The target is the mitochondrial-like propionyl-CoA carboxylase alpha chain of Xenia sp. Carnegie-2017, and the sequence used may represent a single domain of it. The binding site spans several strands and adjoining loops, where hydrophobic side chains lie among charged ones.

Target sequence: MNETQNNYSRNMKEKPKEDLTPFLDSPMPGTVISVTCEPGQEVAEGQEVCVVEAMKMQNSLCVQKSGRIKKVNCKPGDKILEGDRLIELE

The binder is an antibody Fv with this starting sequence: VH: EVQLVESGGGLVQPDGSLRLSCAVSGYTFGPVDMSNWIRQTPGKGLEWVASVYDSGSAIYNPSVKGRITISRDGSKNTFYLQMNSLRAEDTAVYYCAKGGVENFVDYFDVWGQGTLVTVSS VL: DIQLTQSPSSLSASVGDRVTITCRASKSIRLSGTNLLNWYQQKPGRAPKLLIYAASTLQSGVPSRFSGSGSGTDFTLTISSLQPEDFATYYCQQDLGTPYTFGQGTKVEIK

The two are predicted to dock like this:
């Protein structure tokens, strides 16, 4: 086998999968209006999981991938900042 | 022009139930407006009880969780406080209030005149 | 829960006096440069009325003799020249997080 196959054989360990749990982090400062998901719930990509007030308008925050809700880190009335971790997927 | 009027207060026995109403005029609540109940005990200060958004999303003071429900009916002009399993410490003047928001600061900008709830045997 | 402690609990003052009321929060209630503290006035037999929001911003229609100051944990409401209609109890309130909480109140009596 050529050097490419030898590299394949010698490096057959898959790259480590990223060990990041999918998260929904707040994209903006605001106040949580509602949380439309629960721990254990299955959600689809693009599904609204919370609504926040920013600039006197409601903003729907949606998950970026399908999965099951592991943890909800916010509740209605909470003040949030950009980057705050609101929802964790498994 | 914005007016809030409470009703439904009165004398109730311990472990009883009471439903308070807040009629709103001169303002249409939008999705980011909170509808609120705050109570005041005689000789004591003010205590926030519950808030609800137009969506039906509600938040409660832990002191009343499980016994009290805030709701808004299909109309945006009236909201309610359902009070169950009432105790002597629930005796208070109950105010409804409109929430306002400015640069994510929330405040209670218009209040009703209050309705007295008395819990006694 | 965030506790708000006002000082004094009551005071007596004459018309024209400068009155200062303090509110101390059990933790900082400043978020992103904004102080999440509001002040209310309540006259006997009446509902509370919003005076000041965000620690220092005067609500529309409130006389300019009222002012608010402070940051973080320590806040002050000042009445620069007390008027007879200022006889009331004053409350601070935080909106950083639930449960929303009020101070215990400061009663201002006119001599």
């Amino acid at each position: 086998m050529n050097e490419t196959q030898n590299n394949y054989s010698r490096n057959m360990k898959e790259k480590p999968k990223e060990d990041l749990t999918p998260f929904l982090d707040s994209p903006m400062p605001g106040t949580v209006i509602s949380v439309t998901c629960e721990p254990g719930q299955e959600v689809a990509e693009g599904q609204e999981v919370c609504v926040v007030e920013a600039m006197k308008m409601q903003n729907s925050l949606c998950v970026q991938k399908s999965g099951r809700i592991k943890k909800v880190n916010c509740k209605p009335g909470d003040k949030i900042l950009e980057g705050d971790r609101l929802i964790e997927l498994e | 022009e914005v007016q809030l009027v409470e009703s439904g207060g009165g004398l109730v026995q311990p472990d009883g139930s009471l439903r308070l109403s807040c009629a709103v005029s001169g303002y249409t609540f939008g999705p980011v407006d909170m509808s609120n109940w705050i109570r005041q005990t005689p000789g004591k200060g003010l205590e926030w009880v519950a808030s609800v958004y137009d969506s039906g999303s509600a938040i409660y003071n832990p002191s009343v969780k499980g016994r009290i429900t805030i709701s808004r009916d299909g109309s945006k002009n009236t909201f309610y406080l359902q009070m169950n399993s009432l105790r002597a410490e629930d005796t208070a003047v109950y105010y409804c209030a409109k929430g306002g928001v400015e640069n994510f600061v929330d405040y209670f900008d218009v209040w009703g005149q209050g309705t007295l709830v008395t819990v006694s045997s | 829960d965030i506790q708000l402690t006002q000082s004094p609990s009551s005071l007596s003052a004459s018309v024209g006096d400068r009155v200062t009321i303090t509110c101390r929060a059990s933790k900082s209630i400043r978020l992103s440069g904004t102080n999440l503290l509001n002040w209310y006035q309540q006259k006997p037999g009446r509902a509370p009325k919003l005076l000041i929001y965000a620690a220092s911003t005067l609500q529309s229609g409130v006389p300019s003799r009222f002012s608010g100051s402070g940051s973080g944990t320590d806040f002050t409401l000042t009445i620069s020249s007390l008027q007879p209609e200022d006889f009331a109890t004053y409350y601070c309130q935080q909106d950083l997080g639930t449960p929303y909480t009020f101070g215990q109140g400061t009663k201002v009596e006119i001599k």

All structures and binding effects described here, however reasonable they look, come from computation and have not been measured. Residues are numbered sequentially along each chain shown. The prefixes H: and L: mark the binder's heavy and light chains, and residues without a prefix belong to the target.

In the starting model, CDR-H1 and CDR-H2 cover I33, S34, E53, Q58 and P76, while H:E102 of CDR-H3 forms a salt bridge with K56. CDR-H3, CDR-L1 and CDR-L3 converge on K79. Each round modifies the best design so far, called the incumbent, and is judged against it.

Round 1 combines H:I59M in CDR-H2 with L:L31F in CDR-L1. The isoleucine rests on P76, and the leucine on K79 and L81. Together the changes are predicted to strengthen binding, and both enter the incumbent. H:M59 stays on P76, while L:F31 keeps the leucine's partners and also reaches I80. The broader aromatic side chain may cover this patch more fully, although the round does not separate the two contributions.

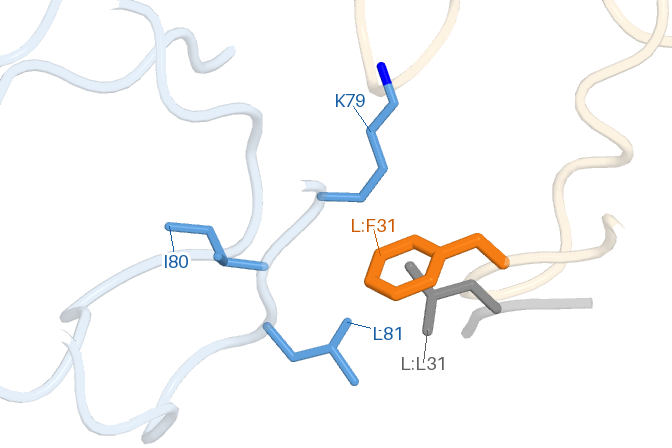
L:L31F beside K79, I80 and L81, with the old side chain in gray, the new one in orange and target residues in blue. Dashes in these pictures mark polar contacts in a single prediction; the discussion ignores those that don't recur across predictions.

Round 2 replaces two aromatic residues through H:Y53S and H:F104L. In CDR-H2, H:Y53 lies against I33. In CDR-H3, H:F104 contacts P29, G30 and K79 and makes a backbone hydrogen bond to K79. Predicted affinity falls sharply, and the incumbent stands. The variant cannot be placed reliably on the target, so its contacts are unknown. Loss of hydrophobic surface at either position is a possible cause.

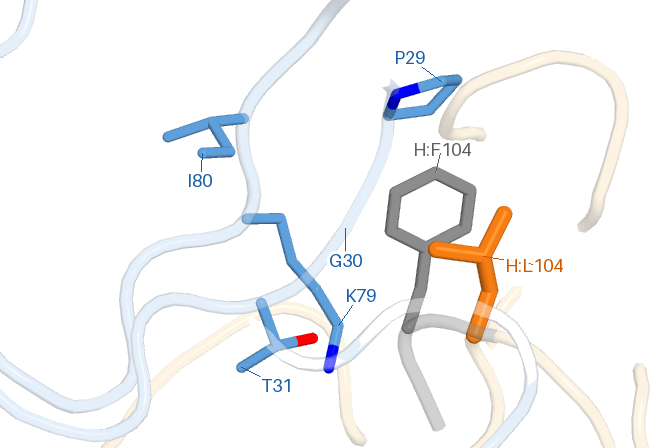
H:F104L with target residues P29, G30, T31, K79 and I80.

Round 3 makes the single change H:Y107F, at a CDR-H3 residue with no stable target contact. The variant is predicted to bind much more tightly and becomes the incumbent. H:F107 also lacks a stable contact, but the interface shifts elsewhere. H:V32 gains M57, and interactions seen in the starting model return: the hydrogen bond from H:S57 to the I33 backbone and the salt bridge between L:D95 and K79. Meanwhile H:V101 leaves T31, and H:F104 stops packing against K79. Removing the hydroxyl presumably acts indirectly, perhaps by letting the binding loops settle differently.

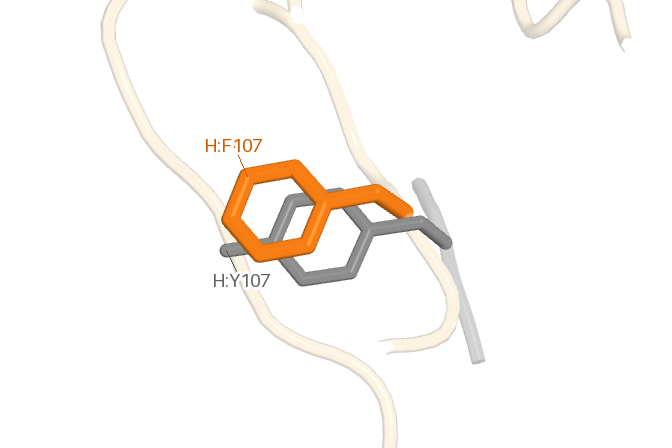
H:Y107F, with no target residue near enough to be drawn.

Round 4 pairs H:S55H in CDR-H2 with L:T98N in CDR-L3. The serine only grazes I33 and S34, as the threonine does K75. This combination is computed to be unfavorable and is dropped. H:H55 lies against S34 and hydrogen-bonds to Q58, but H:S57 loses its bond to the I33 backbone, and L:N98 has no lasting target contact. One reading is that the histidine's new interactions displace a more useful one nearby, though the light-chain change may also contribute.

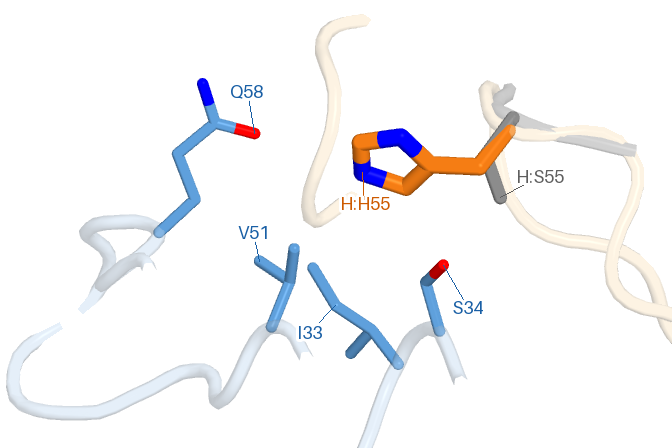
H:S55H with target residues I33, S34, V51 and Q58.

Round 5 introduces H:V32P together with H:F104L. The CDR-H1 valine touches E53, K56, M57 and Q58, while the phenylalanine contacts P29 and G30 and makes its backbone bond to K79. Predicted affinity decreases greatly, so neither change is kept. H:L104 preserves the phenylalanine's contacts, whereas H:P32 retains only E53 and K56. Packing also disappears between H:V101 and E53 and between H:E102 and K56. The pattern suggests that proline distorts the fit of CDR-H1, but a cost from the leucine cannot be excluded.

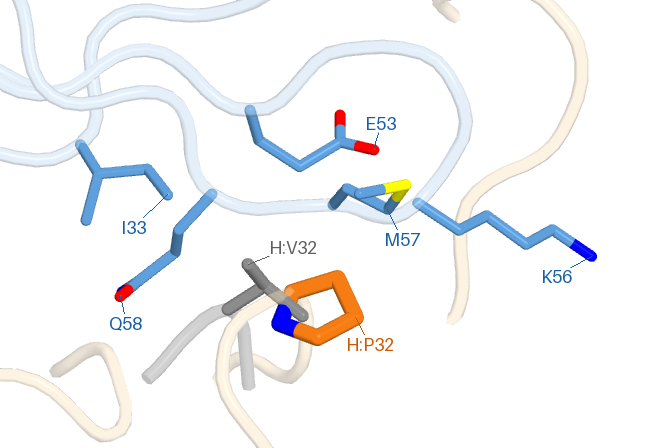
H:V32P shown with I33, E53, K56, M57 and Q58.

In round 6, H:Y53F removes the hydroxyl from the tyrosine on I33, and L:F31L restores leucine where the ring covers K79, I80 and L81. The pair is predicted to weaken binding substantially and is set aside. H:F53 touches I33 and P76, H:V32 gains I33, and H:F104 again packs against K79, but L:L31 does not reach I80. Either reduced coverage by CDR-L1 or the missing hydroxyl could outweigh the added contacts.

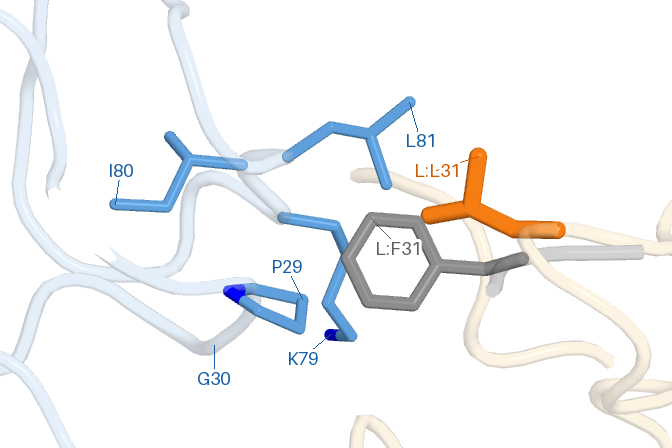
L:F31L with target residues P29, G30, K79, I80 and L81.

Round 7 tests H:V101I, adding a methylene group to the CDR-H3 residue that rests on E53. Predicted affinity decreases, and valine is retained. The isoleucine still contacts E53, and L:T98 gains a hydrogen bond to K75. These contacts do not explain the result, although space beside E53 may be limited.

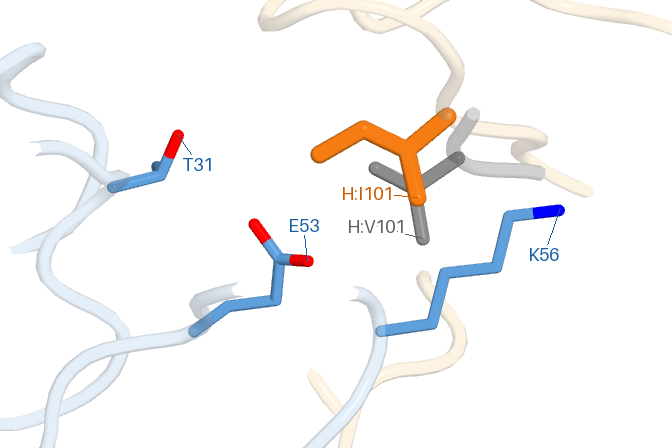
H:V101I shown with T31, E53 and K56.

Round 8 makes the change L:L96Y in CDR-L3, where the leucine lies against K79. The variant is predicted to bind far more weakly and is not carried forward. No dependable model of the complex emerges. Because several loops meet around K79, a bulky ring may be hard to accommodate there.

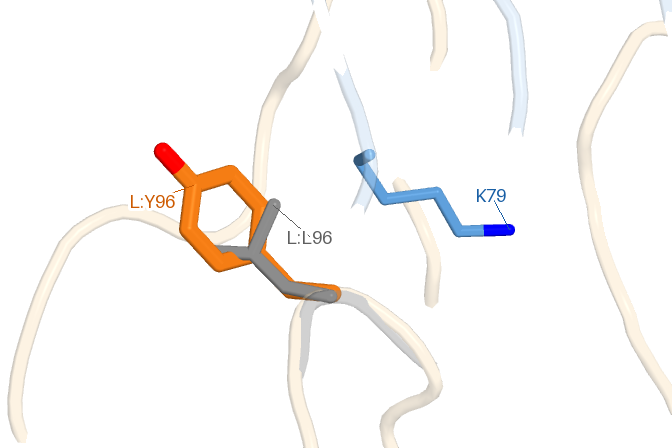
L:L96Y near K79, with the variant superimposed on the earlier design's pose.

Round 9 examines H:S57I. This CDR-H2 serine hydrogen-bonds to the I33 backbone and touches S34 and P76. The change is computed to be strongly unfavorable, leaving the incumbent in place. H:I57 keeps only P76; in addition, H:V32 loses M57 and Q58, and H:V101 loses E53. Isoleucine has no hydroxyl to offer the strand backbone, and its bulk probably disturbs the seating of the neighboring loops.

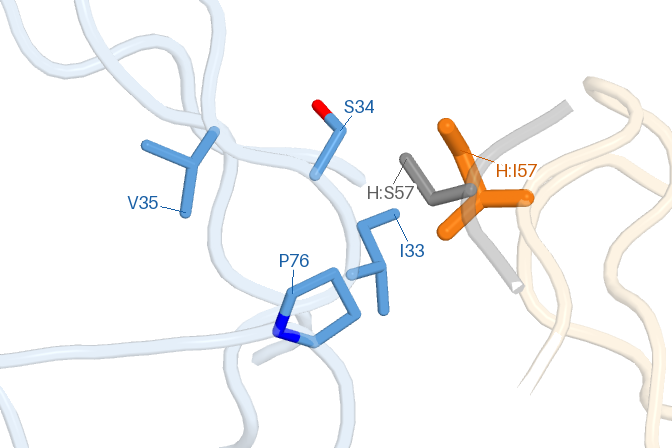
H:S57I with target residues I33, S34, V35 and P76.

Round 10 applies L:F31L alone, replacing the ring that contacts K79, I80 and L81. Predicted affinity falls steeply, and phenylalanine stays. The leucine again misses I80, and new contacts elsewhere (H:V32 with I33, L:S32 with L81, and a hydrogen bond between H:D106 and T31) do not compensate. This isolates the value of L:F31, which likely comes from its wider packing surface. The reversion could also account for round 6, so the effect of H:Y53F itself is unresolved.

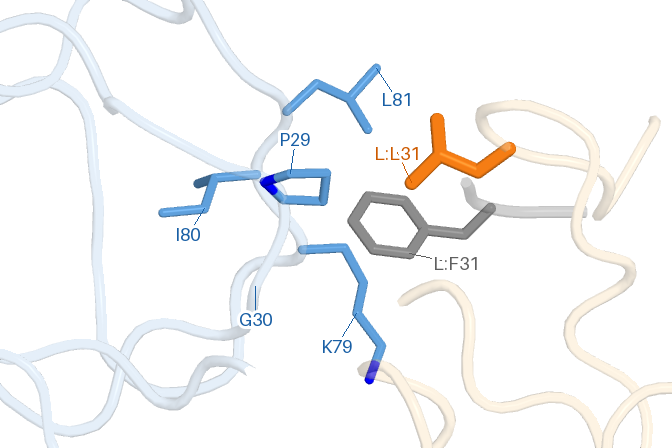
L:F31L shown with P29, G30, K79, I80 and L81.

Round 11 uses H:Y53L to exchange the aromatic residue on I33 for an aliphatic one. This is predicted to weaken binding greatly, and the tyrosine is kept. Leucine still touches I33, yet H:V32 separates from M57 and Q58, and H:V101 from E53. Hydrophobic contact with I33 thus seems insufficient, and the tyrosine's shape may help position the surrounding loops.

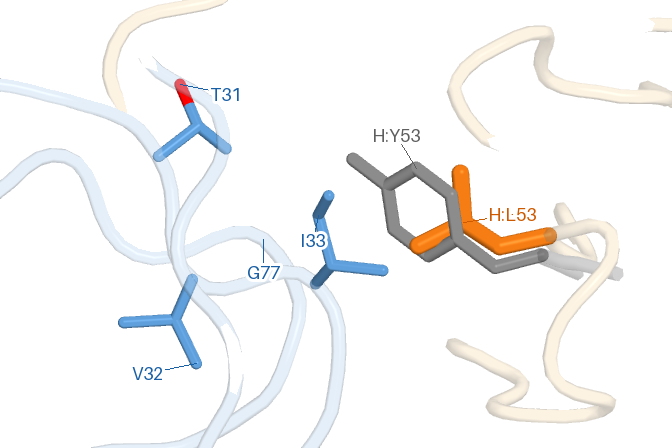
H:Y53L with target residues T31, V32, I33 and G77.

Round 12 combines H:V32T with H:S57N. The valine spans E53, K56, M57 and Q58, and the serine contacts S34 and P76 while bonding to the I33 backbone. A large decrease in predicted affinity follows, and both changes are discarded. H:T32 holds only E53, and H:N57 keeps its packing but lacks the hydrogen bond. Threonine may be too polar for the valine's place, or asparagine too long to reproduce the serine's geometry; their shares cannot be separated.

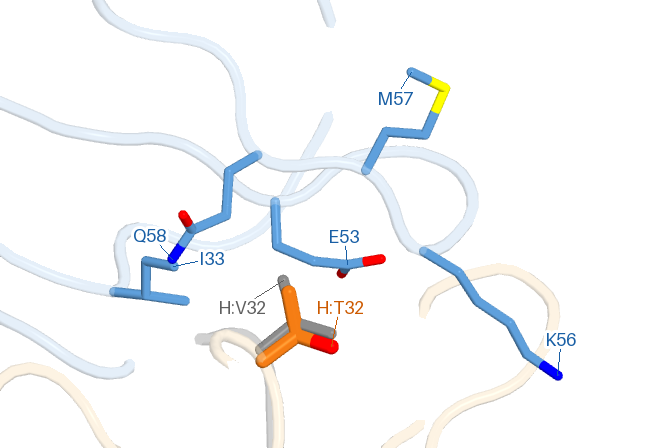
H:V32T shown with I33, E53, K56, M57 and Q58.

Round 13 returns to the valine on E53 with H:V101Y. The result is computed to be highly unfavorable, so the incumbent is unchanged. The tyrosine packs against E53 and hydrogen-bonds to both T31 and E53, and L:T98 bonds to K75. However, H:V32 loses K56, M57 and Q58. Together with round 7, this suggests that side chains larger than valine fit poorly here, even when they add hydrogen bonds.

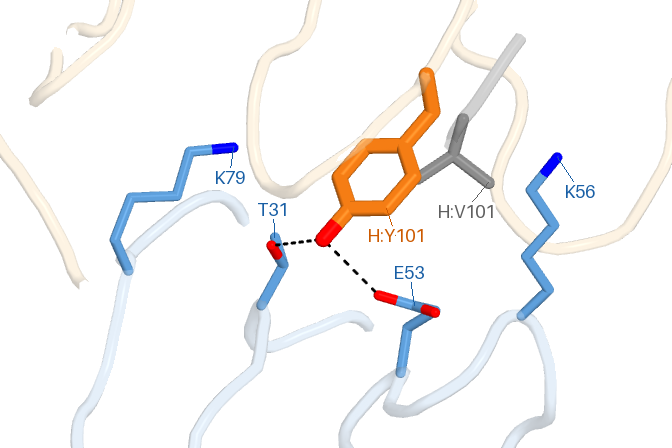
H:V101Y with target residues T31, E53, K56 and K79.

Round 14 joins H:P31T, at the CDR-H1 proline that rests on Q58, with L:L96W, at the leucine against K79. This design is predicted to bind much more weakly and is not retained. Its position on the target is too uncertain for contacts to be assigned. The resemblance to round 8 is consistent with crowding by an aromatic replacement for L:L96, although losing the proline may matter too.

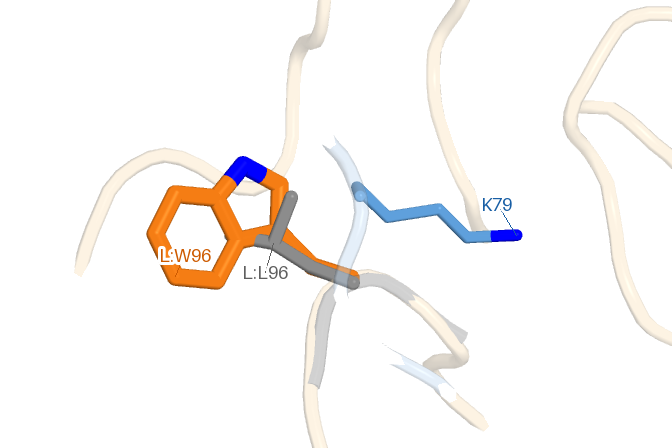
L:L96W near K79, with the variant overlaid on the earlier design's pose.

In round 15, H:V32E places a carboxylate where valine contacts E53, K56, M57 and Q58. Predicted affinity falls markedly, and the change is rejected. The glutamate touches only K56, and packing is lost between H:V101 and E53 and between H:E102 and K56. H:P31 gains a backbone hydrogen bond to Q58, and L:T98 a hydrogen bond to K75. Repulsion from E53 may contribute, but proline and threonine also shed contacts here, which points to a broader preference for valine's shape and nonpolar surface.

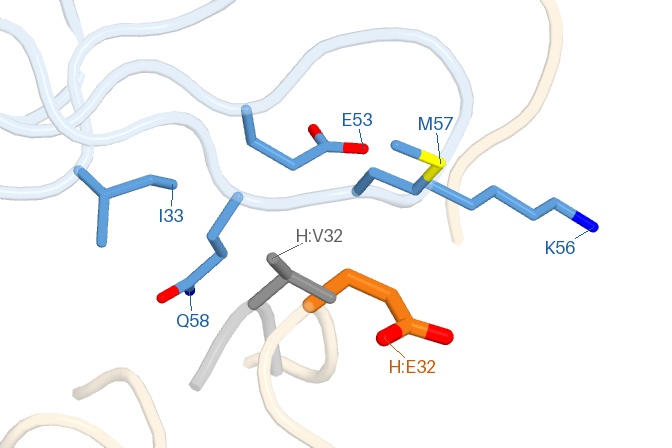
H:V32E shown with I33, E53, K56, M57 and Q58.

Round 16 tests L:T98A, shortening a CDR-L3 residue that only brushes K75. Predicted affinity is essentially unchanged, and the incumbent keeps its threonine. Alanine makes no persistent target contact, suggesting that this peripheral interaction contributes little.

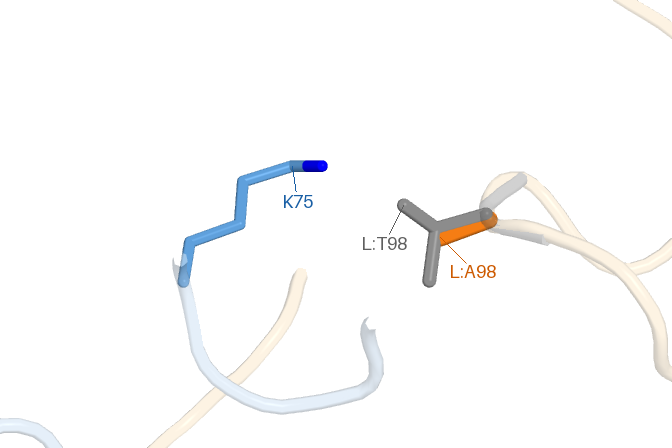
L:T98A with target residue K75.

Round 17 makes the change H:D106N, neutralizing a CDR-H3 aspartate that forms a salt bridge with K79. Predicted affinity rises, and the variant becomes the incumbent. The asparagine only skims T31 and K79, so direct contacts do not account for the gain. Since L:D95 still pairs with K79, another carboxylate may cost more to shield from water than it returns in attraction.

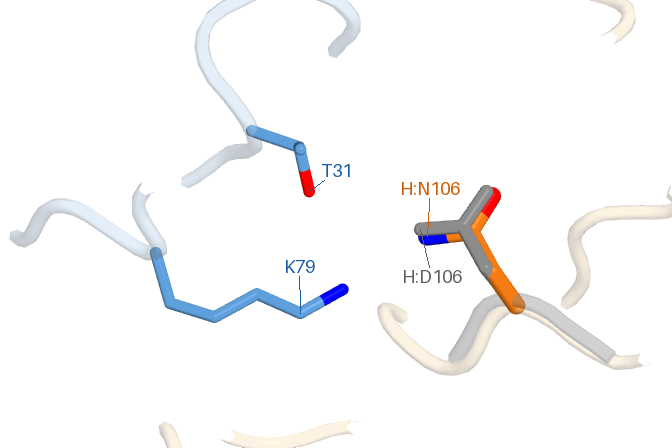
H:D106N shown with T31 and K79.

The best design overall is the one from round 17, which carries H:I59M, H:D106N, H:Y107F and L:L31F. It is predicted to bind far more tightly than the starting antibody, and its interface is modelled with confidence.

Final sequence: VH: EVQLVESGGGLVQPDGSLRLSCAVSGYTFGPVDMSNWIRQTPGKGLEWVASVYDSGSAMYNPSVKGRITISRDGSKNTFYLQMNSLRAEDTAVYYCAKGGVENFVNFFDVWGQGTLVTVSS VL: DIQLTQSPSSLSASVGDRVTITCRASKSIRFSGTNLLNWYQQKPGRAPKLLIYAASTLQSGVPSRFSGSGSGTDFTLTISSLQPEDFATYYCQQDLGTPYTFGQGTKVEIK

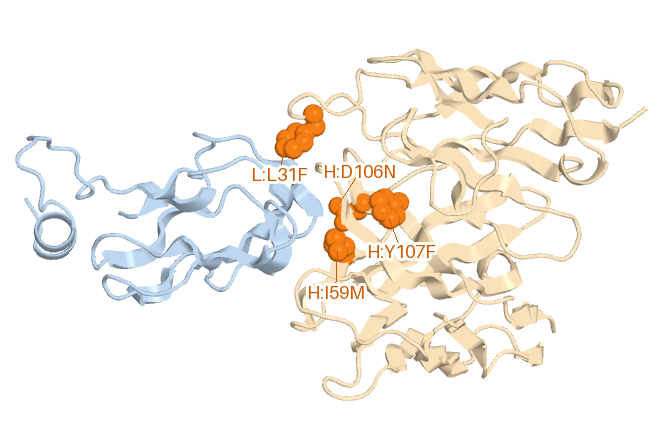
The whole final complex, with the target in pale blue, the binder in pale orange and the side chains that differ from the start as orange spheres.

The predictions favor a binder that surrounds K79 with fitted hydrophobic side chains and an acidic partner. Phenylalanine at L:31 covers P29, K79, I80 and L81 and is clearly preferred to leucine. L:L36 lies against K79, L:D95 supplies the salt bridge, and H:F104 makes a backbone hydrogen bond, although the need for its ring is not tested alone. Nearby, neutral asparagine is preferred to aspartate at H:106, and phenylalanine to tyrosine at H:107, the latter apparently through an indirect effect.

Across the rest of the site, the predictions favor compact, nonpolar valines at H:32, against E53, K56, M57 and Q58, and at H:101, against E53. They also favor tyrosine over leucine at H:53, on I33, and a small serine at H:57 that can bond to the I33 backbone. H:P31 on Q58, H:M59 on P76 and the salt bridge from H:E102 to K56 complete the interface, though their individual worth is unknown, while L:98 tolerates alanine. The computed results argue against aromatic bulk at L:96, larger residues at H:57 or H:101, and proline or polar residues at H:32. In these models, an added hydrogen bond does not pay when it comes with the loss of the H:V32 packing or of the bond from H:S57 to the target backbone.